The target was a winged helix-turn-helix domain-containing protein from Baekduia.

Target sequence: MKDLLNSHRRDTRMGEHEDVWSGPGSMLDPDFLSALGHPARLQALVLFEQRPASARELAALVDLSPSATLYHVRKLRDAGLIEQVDSRQRRAFVERVWRTSTTGWADVERMLTDVAARTP

Starting minibinder: MSDKRLADEAYVLKGVGIIALRRRPDNPDFMRVAEIAIDYAREFLREAKDVSEKEVREARRLADELERLLEEKRRAQ

Modelled complex:
């Protein structure tokens, strides 16, 4: 059977780490998966959806260093999922205030609708 | 998709699914996404072979949390 030869070759070639699903490709846009595939970034989205917040407020929630937190905020911003809505002058620096992007969240909802449609 | 990719997709779907259900609890598409995320997490737990025990435990905890939320939304309707 020709499928057996292809299946055997694919299994050997793909290795053990990637040989789980034989169905069609990913249901999620790779860019969204990359942007959201970290616990800190998902918690950040929950926070920024509930209310405008700063990276300092996020850092306290996720128990990460300031630099690690800023990295995650930047990843979300670059993916278009959050936007700056304000800034506050603090003693030593300007504090940026973030929320979920209306455009970015609409994209997430469209992706979720597509996921729902693909699996009746 | 691989065990790692399945776990990543289930994790992302759960996170955004929780937010979507809280924002629009009557949207049947978002309830269906939550069901899909639960199914993916269950499939991951059944077929995982190169994933640490910690990752399996976290995937189960997150799936159980999503199941509770989905049942809560169903009863509220």
């Amino acid at each position: 059977m020709k499928d057996l030869l292809n299946s055997h070759r694919r299994d050997t070639r793909m290795g053990e780490h990637e040989d789980v699903w034989s169905g069609p490709g990913s249901m999620l846009d790779p860019d969204f998966l990359s942007a959201l595939g970290h616990p800190a970034r998902l918690q950040a989205l929950v926070l920024f959806e509930q209310r405008p917040a700063s990276a300092r407020e996020l850092a306290a929630l996720v128990d990460l260093s300031p630099s690690a937190t800023l990295y995650h905020v930047r990843k979300l911003r670059d993916a278009g999922l959050i936007e700056q809505v304000d800034s506050r002058q603090r003693r030593a620096f300007v504090e940026r205030v973030w929320r979920t992007s209306t455009t970015g969240w609409a994209d997430v909802e469209r992706m979720l609708t597509d996921v729902a449609a693909r699996t009746p | 998709m691989s065990d790692k990719r399945l776990a990543d997709e289930a994790y992302v779907l759960k996170g955004v699914g929780i937010i979507a259900l809280r924002r629009r609890p009557d949207n049947p598409d978002f309830m269906r996404v939550a069901e899909i995320a639960i199914d993916y997490a269950r499939e991951f737990l059944r077929e995982a072979k190169d994933v640490s025990e910690k990752e399996v435990r976290e995937a189960r905890r997150l799936a159980d949390e999503l199941e509770r939320l989905l049942e809560e939304k169903r009863r509220a309707q």

Every structure and binding effect described here was predicted by computer, not measured.

Relative to the starting design, the first parent, M1D with R23H and R32Y was predicted to disfavor complex formation. Binder R23 had formed salt bridges with target E49 and E109, which a shorter, mostly neutral histidine would struggle to keep. Binder R32 had hydrogen-bonded to the backbone of target P120, while binder M1 only grazed the target. The mutant could not be placed reliably, leaving the cause uncertain.

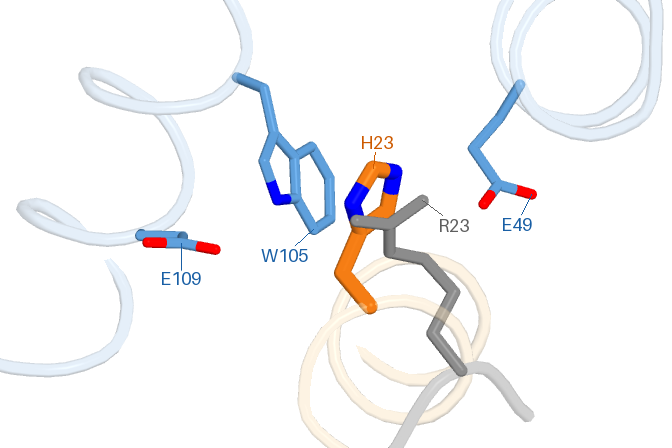
R23H near target E49, W105 and E109, with the old side chain gray, the new one orange and target residues blue. Each close-up shows one of several predicted models, with close polar atoms joined by dashes; the description keeps to bonds found in a majority of the models.

Following V12S and R32Y, the modelled complex was far less stable. Binder V12 had nestled against target L28, L33 and L36, and a small polar serine probably suited these leucines poorly. With no dependable structure, its effect could not be separated from that of R32Y.

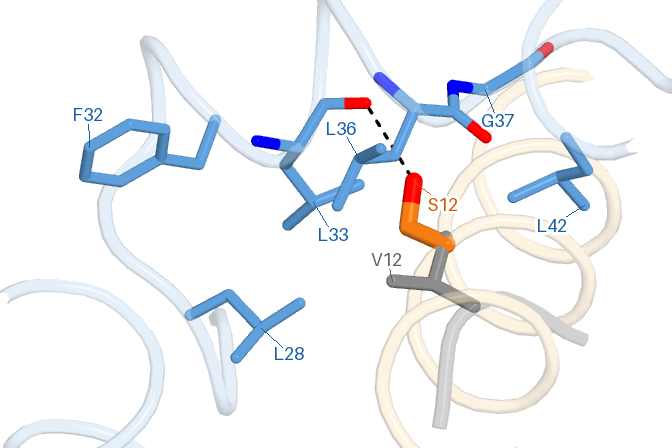
V12S among target L28, L33, L36 and L42.

In predicted binding, I19V with R24K was an improvement, and this mutant became the parent. Binder residue 19 kept target L45 and W105 while trading V46 for E49, and the lysine preserved the salt bridge to target E109. These modest shifts did not reveal which mutation helped.

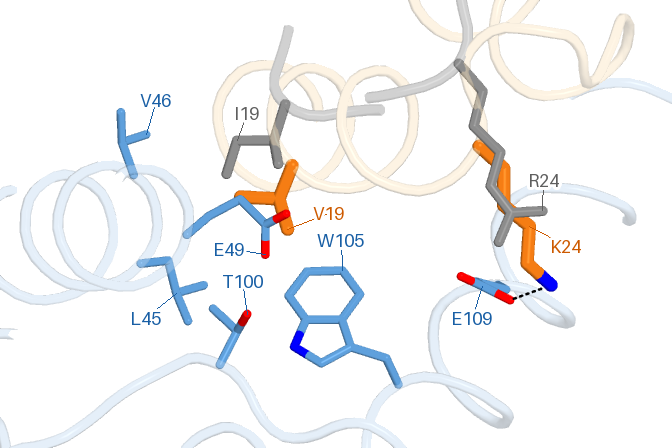
I19V and R24K beside target L45, E49, W105 and E109.

Predicted affinity for the T16-bearing mutant, V16T, went up, and the mutation was carried forward. Valine had touched target W105 and L112; threonine touched W105 and V108. Threonine keeps valine's branched shape while adding a hydroxyl, but no new hydrogen bond appeared, so subtly altered packing may have been responsible.

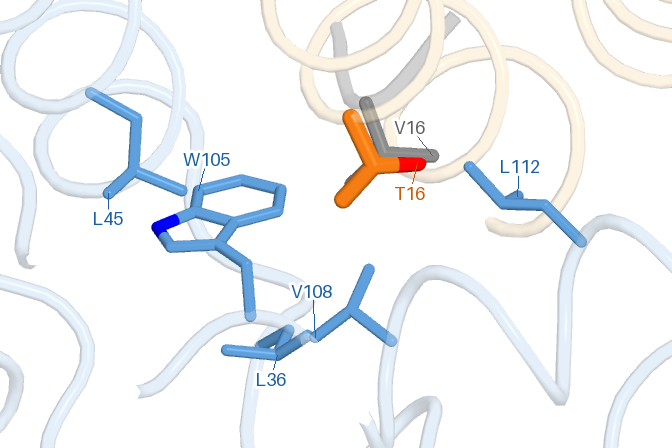
V16T near target W105, V108 and L112.

Given R5E and I36K, the binder was expected to bind worse. Binder R5 had hydrogen-bonded to target S26, whereas glutamate only brushed target P24. Binder I36 had rested on target T119, which lysine hardly reached. The binder also shifted, and either loss could have mattered.

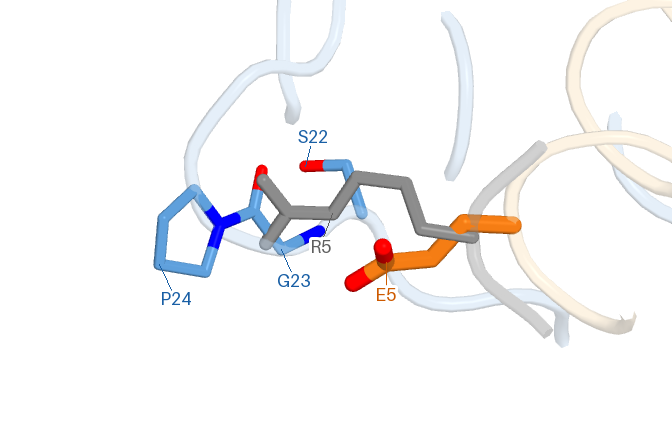
R5E near target S22, G23 and P24, with the old binder laid onto the new pose.

With A7L, G15I and R32K, the binder was predicted to bind more readily, and it became the parent. Binder G15 had scarcely reached target L42 and V46; isoleucine engaged both, along with target H8, plausibly filling space that glycine left empty. Binder K32 hydrogen-bonded to the target backbone at A116 and T119, where arginine had used T119 and P120, and binder L7 made only glancing contact. The pose moved too, so no single mutation could take the credit.

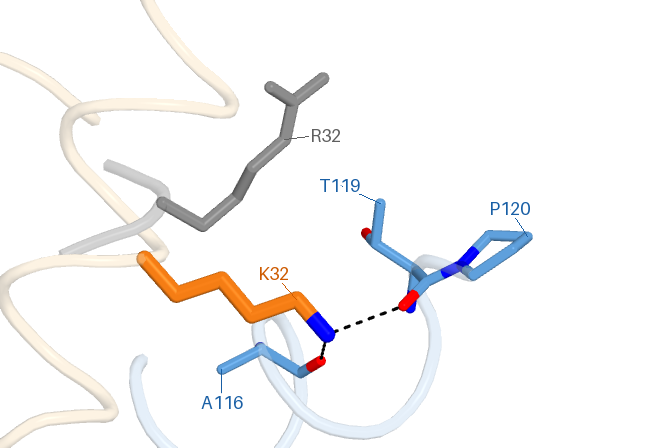
R32K beside target A116, T119 and P120.

Relative to this parent, R5E, Y11I and I36K seemed in the model to disfavor complex formation strongly. Binder residue 5 lost target W21, G23 and S26, binder residue 11 lost target H8 and R10, and binder residue 36 lost target V115. Loosening several patches together probably explained the size of the drop.

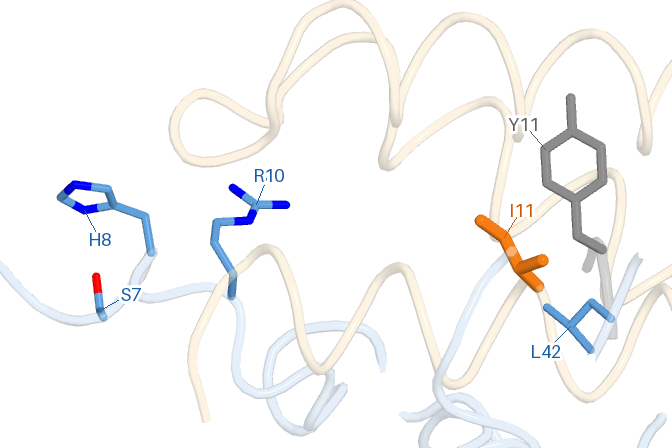
Y11I near target S7, H8, R10 and L42.

After K4S and R22Y, the computed complex was much less stable. Serine removed a positive charge close to target R10, which should have eased repulsion. Suspicion therefore fell on replacing binder R22, which had lain against target M1, with a bulky ring, although no trustworthy structure emerged to confirm this.

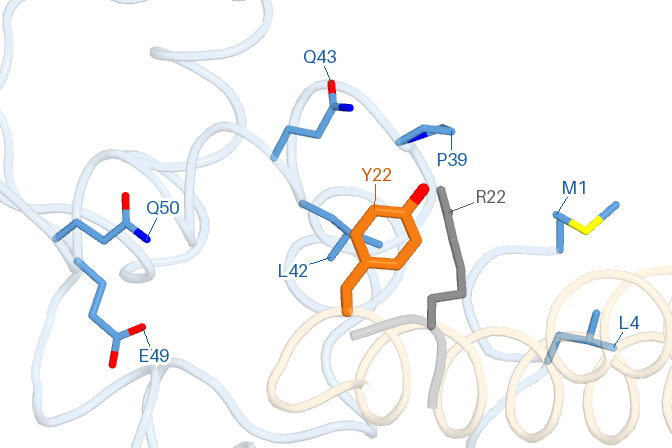
R22Y with target M1, L4, E49 and Q50.

For predicted binding, Y11I alone was a step backward. The tyrosine had lain against target H8 and R10, both good partners for an aromatic ring. In the shifted complex, the shorter isoleucine merely skimmed target L42.

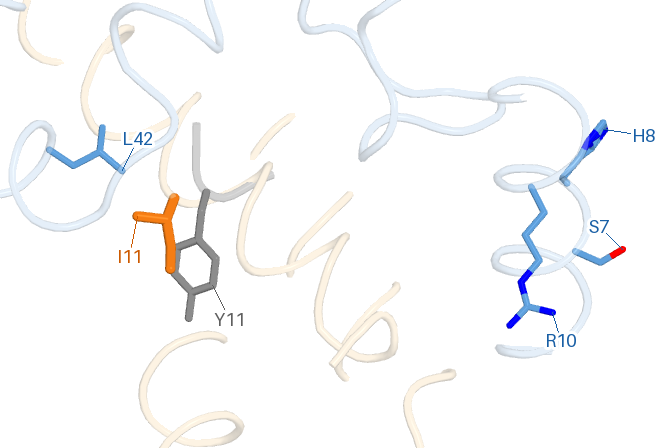
Y11I with target S7, H8, R10 and L42.

Predicted affinity for the G17K and F30L mutant fell sharply. Binder G17 had sat just within reach of target L112, where a long, charged lysine may not have fitted. Binder F30 had covered target E109 and L112, and leucine offered less surface for that job. Both explanations remained tentative because the binding mode was unresolved.

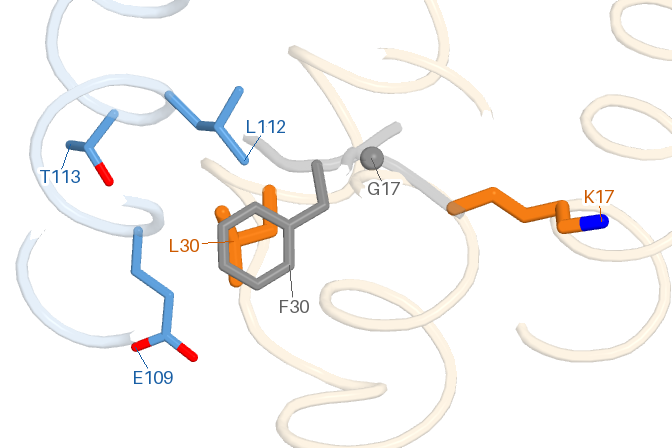
F30L and G17K near target E109, L112 and T113.

Given Y11Q and T16L, the binder was expected to bind far worse. Glutamine gave up the tyrosine's contacts with target H8 and R10. Leucine kept target V108 and L112 and exchanged F32 for L36 and W105, but the binder moved and its E9 lost a hydrogen bond to the backbone of target M27. The larger side chain may have gained local packing at its neighbors' expense.

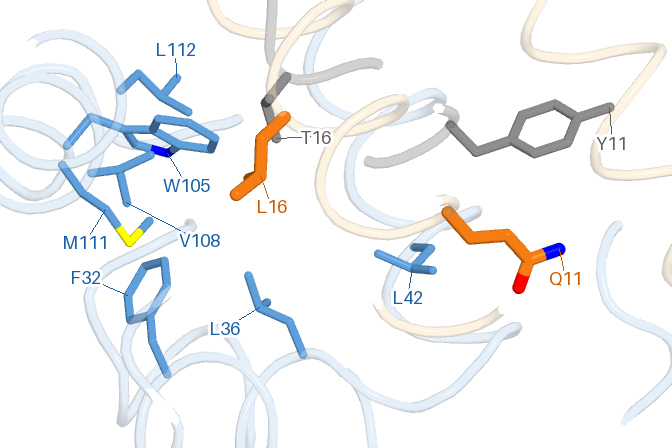
T16L and Y11Q with target L36, L42, W105, V108 and L112.

Carrying Y11I and V19I, the binder engaged the target more readily in the prediction and became the parent. Binder I11 held target H8 but not R10, while binder I19 touched target E49 and W105 as valine had. Elsewhere, binder K14 gained a hydrogen bond to the backbone of target L4, and binder I18 reached target L5. Since Y11I alone had hurt, restoring I19 made the difference here, perhaps because its extra carbon seated the helix better.

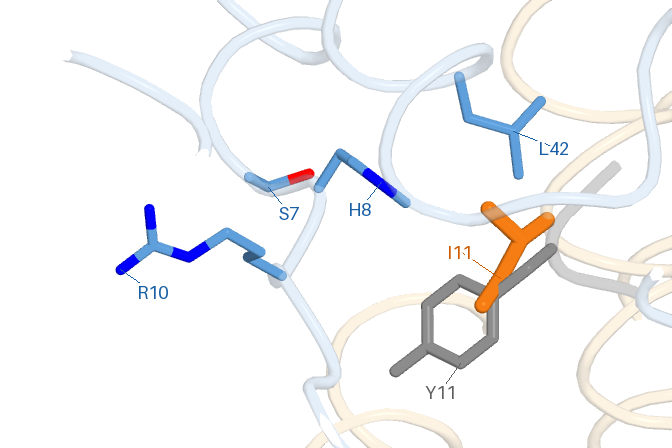
Y11I beside target S7, H8, R10 and L42.

Against the new parent, E9M with I18Y was computed to disfavor the complex strongly. Methionine could not keep glutamate's hydrogen bond to target S26, and it left target L28 for W21. Tyrosine met target V46 instead of M1, L4 and L5. The displaced binder thus appeared to have lost two separate anchors.

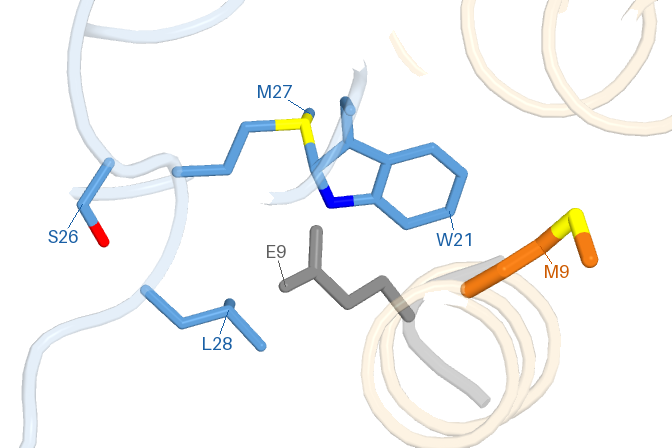
E9M near target W21, S26, M27 and L28.

Following R5Y and I19K, the predicted complex was far less stable. Binder R5 had only skirted the target loop from G23 to S26, whereas binder I19 had pressed against target E49 and W105. Putting a charge into that packed site was the likelier problem, despite the nearby glutamate, but the mutant gave no reliable structure.

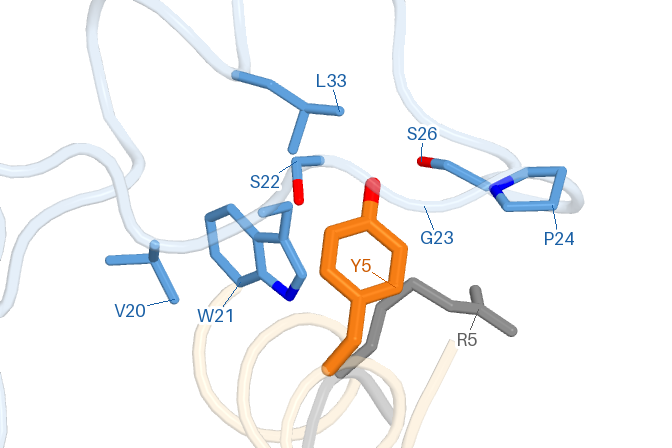
R5Y near target W21, G23, P24 and S26, with the mutant laid onto the earlier design's pose.

In modelled binding, I36K alone was neither a gain nor a loss, and it was not kept. Lysine retained target V115, traded T119 for A116, and hydrogen-bonded to the backbone of target R118. Meanwhile binder K32 lost its bonds to the target backbone, so the changes may have cancelled.

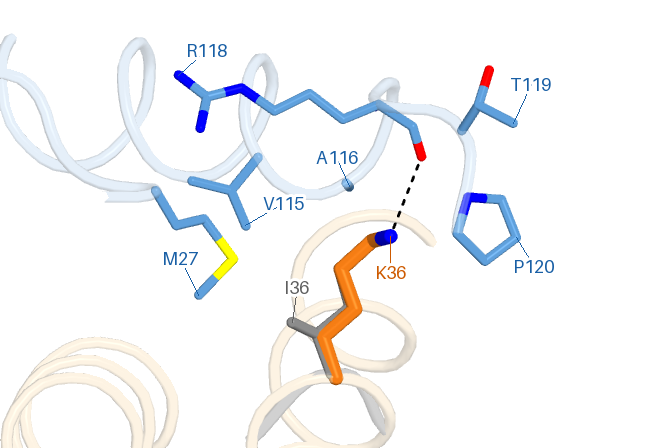
I36K beside target V115, A116, R118 and T119.

Predicted affinity for the E65Q mutant went down. Binder E65, on the third helix, had touched target L4 and hydrogen-bonded to target S7. In a shifted pose, glutamine only brushed target Q43 and L61. A charged carboxylate may have held the serine hydroxyl better than a neutral amide could.

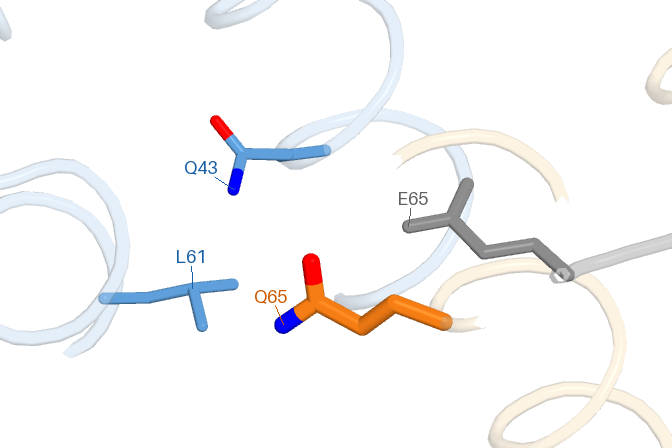
E65Q near target Q43 and L61, with the old binder laid onto the new pose.

Given I19V and M31R, the binder was expected to bind much worse. Valine still touched target E49 and W105, and binder residue 31 had no lasting target contact before or after. These local contacts explained little, but the binder shifted and its K14 lost hydrogen bonds to target L4 and S7.

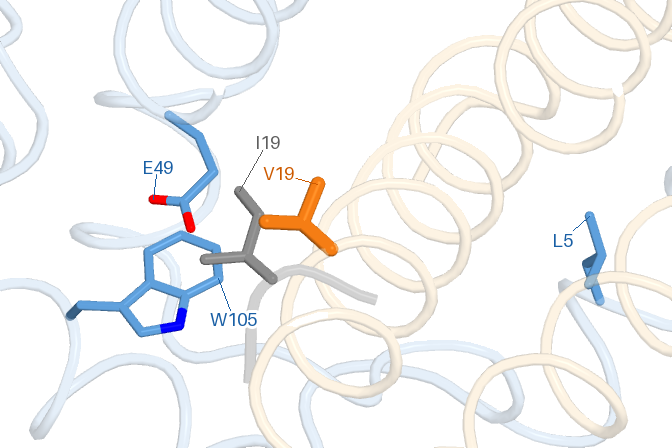
I19V with target L5, E49 and W105.

With I19V and I36K, the binder was predicted to bind less readily. Lysine made the same contacts as when I36K alone had been neutral, which pointed to valine as the liability. Although valine kept target E49 and W105, binder K14 again let go of target L4 and S7.

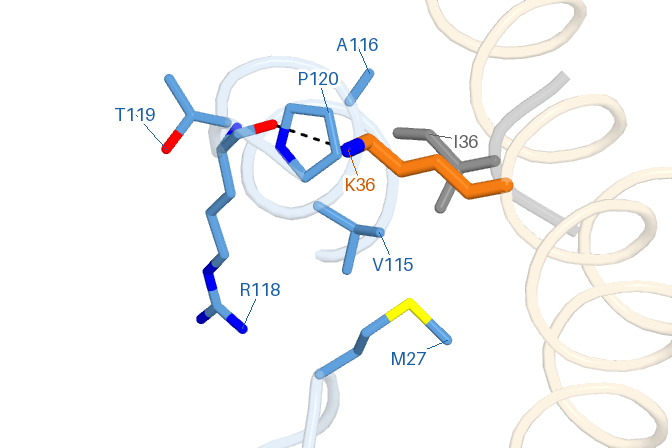
I36K near target V115, A116, R118 and T119.

Relative to the parent, K14S was predicted to disfavor complex formation strongly. Binder K14 had hydrogen-bonded to target S7 and the backbone of target L4. Serine was probably too short to span that distance, and the mutant could not be positioned with confidence.

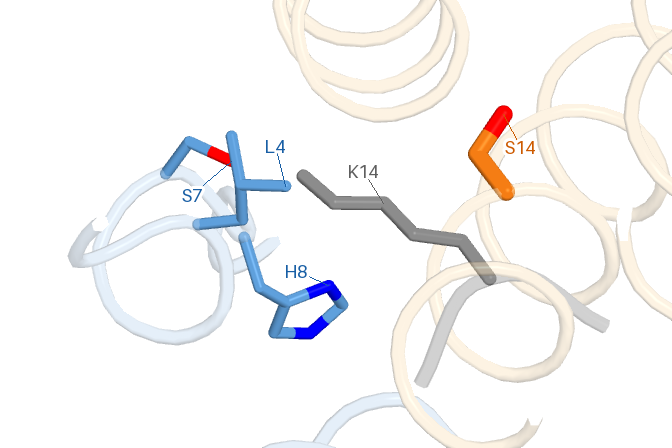
K14S near target L4, S7 and H8, with the mutant laid onto the earlier design's pose.

The best design was therefore the parent produced by Y11I and V19I, predicted to bind far better than the start. It carried A7L, Y11I, G15I, V16T, R24K and R32K, with position 19 back at its original isoleucine.

Final sequence: MSDKRLLDEAIVLKITGIIALRRKPDNPDFMKVAEIAIDYAREFLREAKDVSEKEVREARRLADELERLLEEKRRAQ

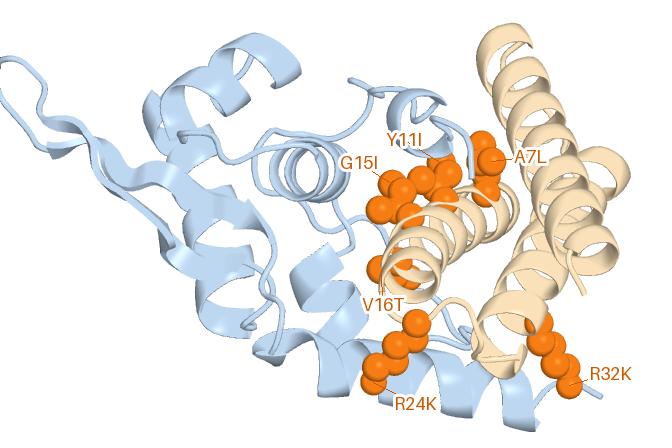
The whole final complex, with the target pale blue, the binder pale orange and side chains that differ from the start as orange spheres.

The predictions favored a first binder helix lined with compact, branched side chains: V12 against target W21, L28, L36 and L42; I15 against target H8, L42 and V46; T16 against target W105, V108 and L112; and I18 against target M1, L4 and L5. Beside target W105, they preferred isoleucine to valine at binder position 19 in the later designs, and binder I11 paid off only in its company. On the second helix, hydrophobic binder F30 and V33 covered target L112, while binder position 36 accepted isoleucine or lysine.

Around this core, the predictions favored polar side chains with enough reach: binder K14 and E65 for target L4 and S7, binder E9 for target S26, and binder K32 for the target backbone at A116 and T119. Positive binder R22, R23 and K24 complemented target E49 and E109. The clearest changes to avoid were shortening binder K14 and neutralizing binder E65. Less certainly, since they came only in combinations, the predictions also argued against serine at binder position 12, leucine at 16 or 30, lysine at 17 or 19, and replacing binder E9, I18, R22 or R23.